User: The target is the KH-like domain of the GTPase Der from Sulfurimonas denitrificans: QHIKTSELNVVLEKALRRHQLPSMRGQIIRIYYATQYETRPPKIAIVMNKPRGLHFTYRRYLTNKLREAFSFSGTPVLFKAKKRG
The starting nanobody, numbered sequentially like the target: QWQLVESGGGLVQAGGSLRLSCTASGFTIGGLFVAWYRQTAGNEREWVAFIISKDNIDYAKSVKGRFTISRDNAKNTVYLQMNSLKPEDTAVYYCATYGDEGSSLNGRDYWGQGTPVTVSS

Reply: All structures and binding effects here are predicted from modelled interfaces, not measured.

User: Could G30S+S53N+D109E tighten the binder's hold? Its Ser53 rests against target Gly85, Asp109 hydrogen-bonds to target Thr5, and Gly30 has no stable contact.

Reply: No, the predicted hold is looser, so the start remains the running best. The variant has no reliable pose, leaving the cause unclear.

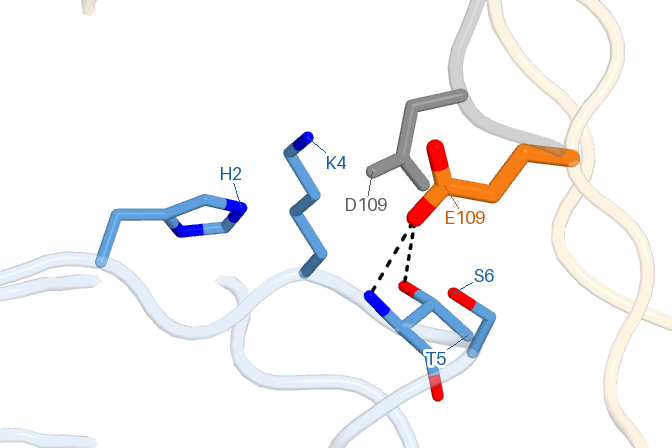
D109E near target His2, Lys4, Thr5 and Ser6, with the old side chain gray, the new orange and target residues blue. Each close-up shows one of several predicted models, with close polar atoms joined by dashes; a bond that most other predictions lack is treated as absent in the text.

User: Categorise S53N+I57P+S104E: affinity-enhancing, reducing or neutral. Binder Ser53 meets target Gly85, Ile57 grazes target Lys82, and Ser104 has no steady partner.

Reply: About neutral in the prediction, so it is not kept. Asn53 hydrogen-bonds to target Arg84's backbone and binder Asn56 to target Lys82, while the other two positions gain nothing. Extra hydrogen bonds need not help, perhaps because they replace bonds to water.

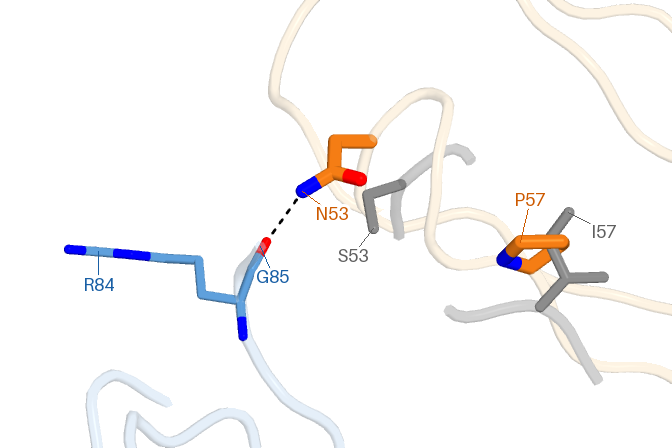
S53N+I57P with target Arg84 and Gly85.

User: How does I57K compare with the running best? Ile57, in CDR2, only brushes target Lys82.

Reply: It is predicted to bind better and is kept. Lys57 hydrogen-bonds to target Lys82 through its own backbone, so the side chain may help indirectly by influencing local conformation.

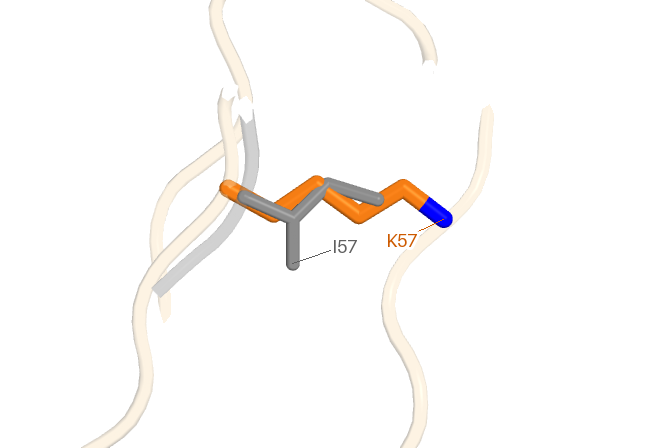
I57K, with no target residue close enough to draw.

User: Does S53K show enhanced affinity? The serine lies against target Gly85.

Reply: No, predicted affinity is greatly diminished. No dependable pose emerges; a long lysine may not fit beside the target's C-terminus.

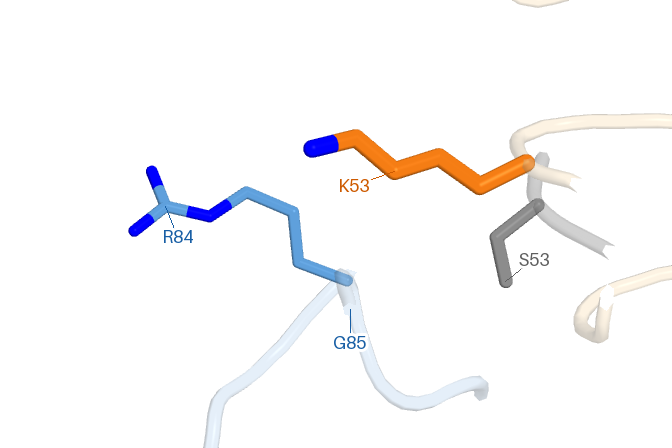
S53K with target Arg84 and Gly85.

User: Does G102K bind more tightly than the running best? Gly102, in CDR3, has no lasting target contact.

Reply: Yes, modelled binding is tighter, and it carries forward. Lys102 has no lasting contact either, so contacts do not explain the gain.

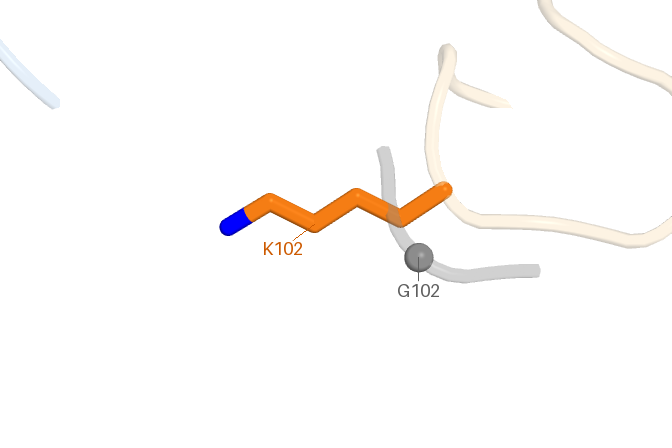
G102K, with no target residue close enough to draw.

User: Does D100G+S103R+D109E make the binder less effective? Asp100 skims target Thr5, Asn9, Tyr32 and Tyr33, Asp109 now only skims target His2, Lys4 and Thr5, and Ser103 has no steady partner.

Reply: No, it is predicted to be more effective, and all three stay. Glu109 lies against target His2 and hydrogen-bonds to it and to the Thr5 backbone, plausibly through its longer reach. Binder Glu101 gains contact with target Tyr33 and a salt bridge to Arg84. Gly100 grazes target Tyr33, and Arg103 stays free. No substitution earns sole credit, and D109E also appeared in an earlier losing variant.

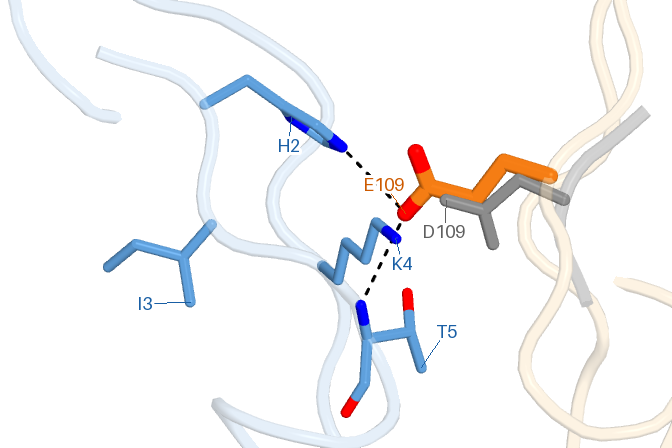
D109E with target His2, Ile3, Lys4 and Thr5.

User: Could K57T+E101P+L105F give a tighter hold? Lys57 bonds to target Lys82, Glu101 engages target Tyr32, Tyr33 and Arg84, and Leu105 has no stable contact.

Reply: No, the expected hold is far looser. Phe105 reaches target Asn9, Glu13, Tyr32 and Tyr33, but Pro101 disengages and Thr57 loses the backbone bond. Those losses probably outweigh the new packing.

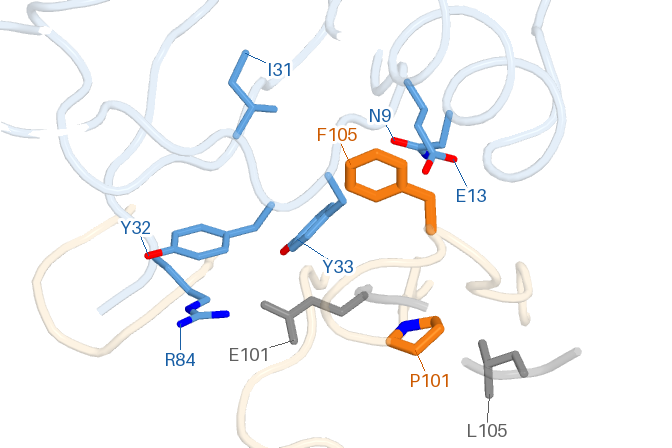
E101P+L105F with target Asn9, Glu13, Tyr32, Tyr33 and Arg84.

User: Is D58W affinity-enhancing, reducing or neutral? Asp58, in CDR2, forms a salt bridge with target Lys80.

Reply: Strongly reducing, by prediction. The pose is uncertain, but tryptophan removes the complementary charge and adds bulk that may not fit.

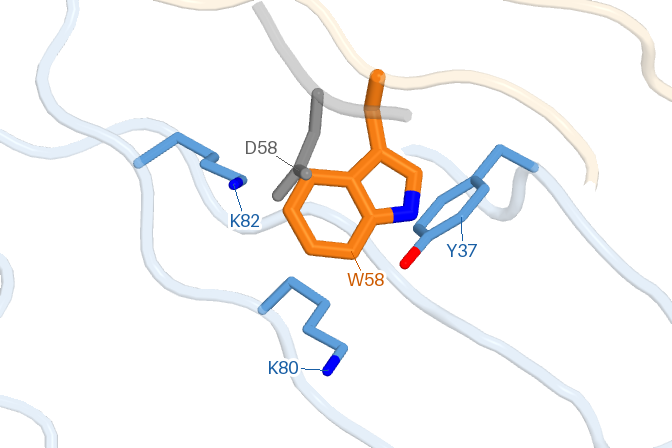
D58W with target Tyr37, Lys80 and Lys82.

User: How does S53N alone compare with the running best? Ser53 now hydrogen-bonds to target Arg84's backbone.

Reply: Its computed affinity falls far short. Asn53 keeps that bond, but binder Ile52 loses target Val47 and Arg84, suggesting that the larger residue disturbs its neighbour. S53N was part of a neutral variant earlier, so context seems to matter.

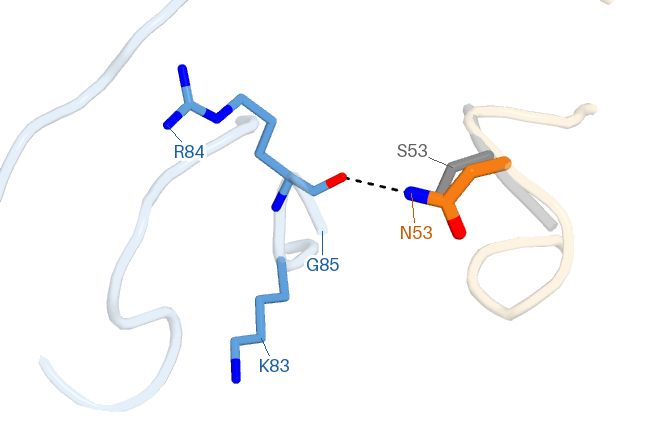
S53N with target Lys83, Arg84 and Gly85.

User: Does F33N enhance affinity? Phe33, in CDR1, nestles against target Tyr33, Thr35, Tyr37 and Ala45.

Reply: No, predicted affinity drops sharply, with no trustworthy pose. A small polar amide probably cannot cover these strand residues as the ring does.

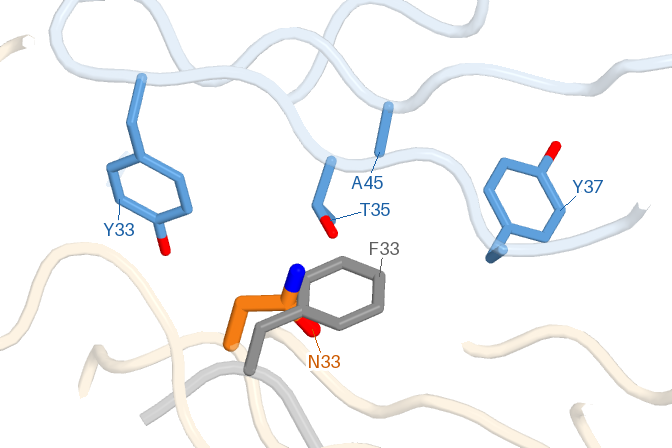
F33N with target Tyr33, Thr35, Tyr37 and Ala45.

User: Does F50L+G100T+E101S bind more tightly? Phe50 presses on target Tyr37, Lys80 and Lys82, Gly100 grazes target Tyr33, and Glu101 engages target Tyr32, Tyr33 and Arg84.

Reply: No, modelled binding is much weaker, and the binder cannot be placed reliably. Losing both an aromatic ring and a salt-bridging acid could explain it, though the effects cannot be separated.

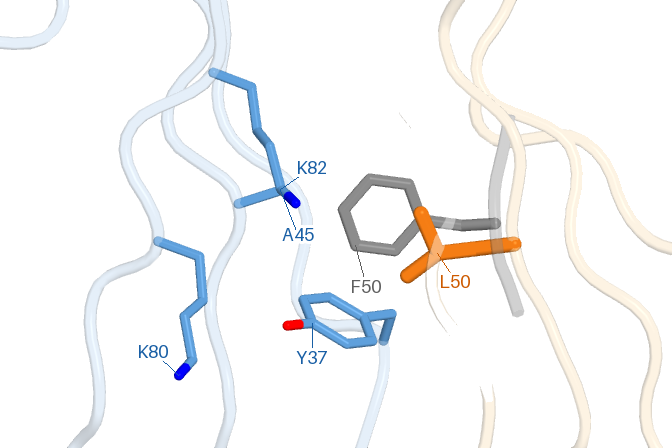
F50L with target Tyr37, Ala45, Lys80 and Lys82.

User: Does K57T+E101P+E109M make the binder less effective? Lys57 bonds to target Lys82, Glu101 pairs with target Arg84, and Glu109 bonds to target His2 and Thr5.

Reply: Yes, far less effective in the prediction. Pro101 meets target Asn9 instead, while Thr57 and Met109 make only glancing contacts. The lost salt bridge and hydrogen bonds are the likely cost.

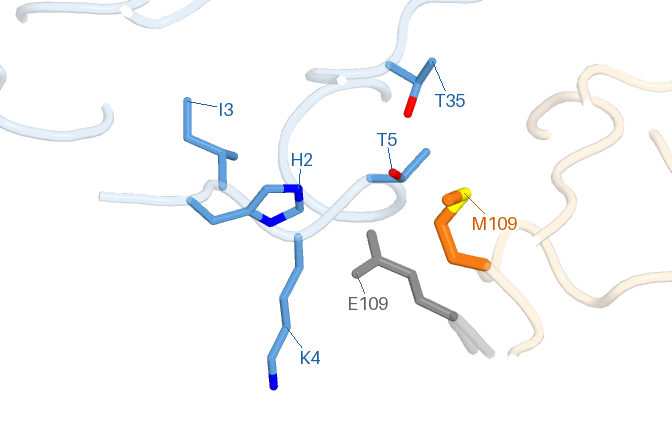
E109M with target His2, Thr5 and Thr35.

User: Could F33T tighten the hold? Binder Phe33 covers target Tyr33, Thr35, Tyr37 and Ala45.

Reply: No, the predicted hold is far looser, and the pose is unsettled. Like asparagine, threonine is probably too small and polar for this patch.

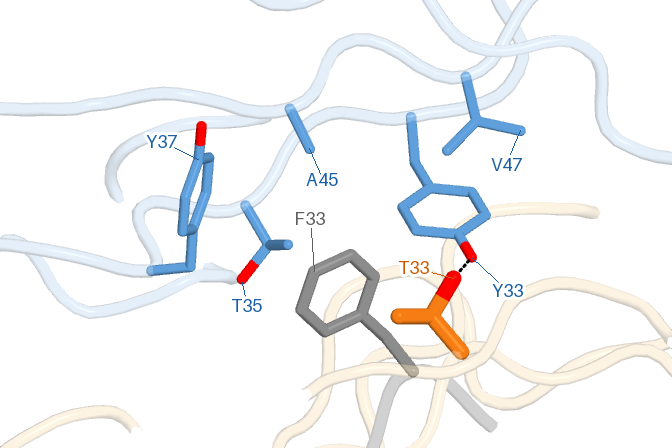
F33T with target Tyr33, Thr35, Tyr37, Ala45 and Val47.

User: Categorise K57D: enhancing, reducing or neutral. Lys57's backbone bonds to target Lys82.

Reply: Affinity-reducing, as modelled. The bond survives, but binder Asn56 loses target Lys83. An acid beside binder Asp58 may unsettle the loop.

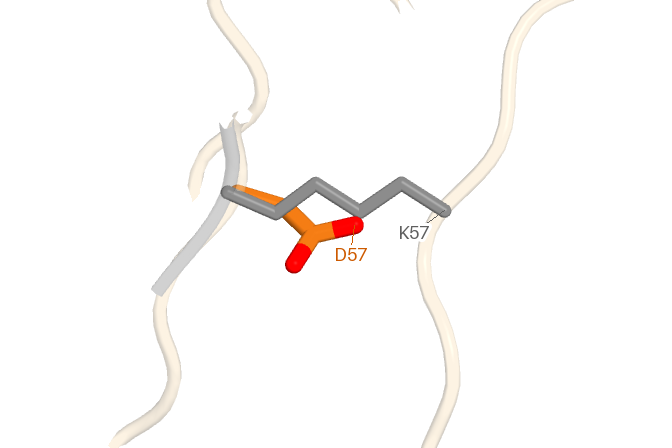
K57D, with no target residue close enough to draw.

User: How does F33L+G100A+E101H compare with the running best? Phe33 covers the target patch around Thr35, Gly100 brushes target Tyr33, and Glu101 pairs with target Arg84.

Reply: Its expected affinity falls far short. Ala100 settles against target Tyr33, but Leu33 retains only target Thr35 and His101 has no steady partner. Reduced packing and the missing salt bridge may both contribute.

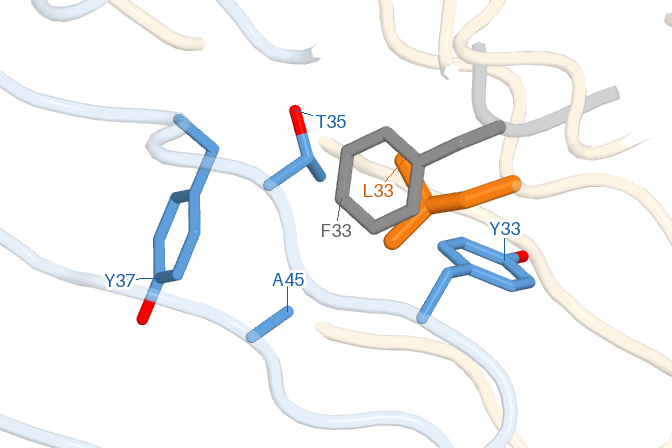
F33L with target Tyr33, Thr35, Tyr37 and Ala45.

User: Does D58I+Y98N+E101D show enhanced affinity? Asp58 pairs with target Lys80 and Glu101 with target Arg84, while Tyr98 rests on target His2 and its backbone bonds to target Thr5.

Reply: No, computed affinity is diminished. Ile58 leans on target Lys80 and Lys82, Asn98 hydrogen-bonds to target Thr35, and the shorter Asp101 only skims target Tyr33. These contacts apparently cannot replace the salt bridges.

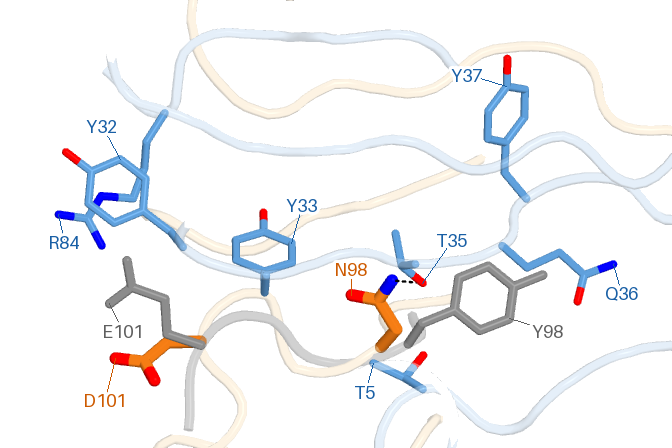
Y98N+E101D with target Thr5, Tyr32, Tyr33, Thr35 and Arg84.

User: Does S53T+Y98I+G107A bind more tightly? Ser53 bonds to target Arg84, Tyr98 engages target His2 and Thr5, and Gly107 grazes target Ser6.

Reply: No, predicted binding is much weaker. The pose shifts: Thr53 meets target Gly85, Ile98 target Thr5, Tyr33 and Thr35, and Ala107 target Tyr33. Losing the hydrogen bonds at binder positions 53 and 98 may outweigh this packing.

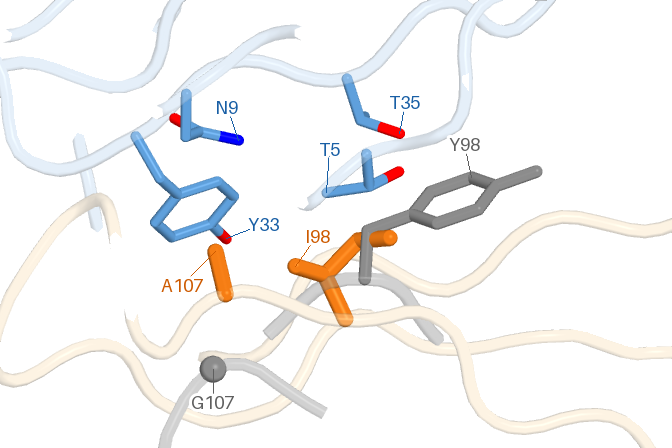
Y98I+G107A with target Thr5, Asn9, Tyr33 and Thr35, the old binder laid onto the new pose.

User: Which design is best overall?

Reply: The one carrying I57K+D100G+G102K+S103R+D109E, predicted to bind far better than the start, with a confidently modelled interface: QWQLVESGGGLVQAGGSLRLSCTASGFTIGGLFVAWYRQTAGNEREWVAFIISKDNKDYAKSVKGRFTISRDNAKNTVYLQMNSLKPEDTAVYYCATYGGEKRSLNGREYWGQGTPVTVSS

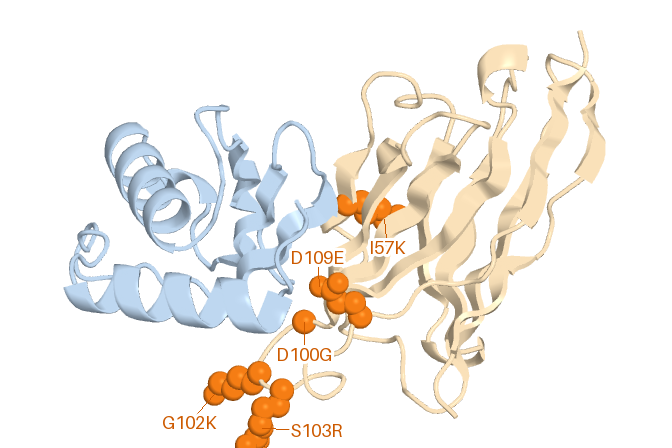
The final complex, target pale blue and binder pale orange, with side chains that differ from the start as orange spheres.

User: What does this target want from a binder?

Reply: The predictions favor an aromatic core, with binder Phe33, Tyr37, Trp47 and Phe50 gathered around target Tyr37. Binder acids Glu44, Asp58 and Glu101 complement target Arg40, Lys80 and Arg84 respectively, while binder Tyr98 and Glu109 hold target His2 and Thr5. A small serine suits binder position 53, and lysine suits 57 and 102, for reasons the contacts leave unclear.

They disfavor shrinking binder Phe33, enlarging Ser53, or placing aspartate at 57 or tryptophan at 58. Every variant replacing Glu101 also loses, though always alongside other substitutions.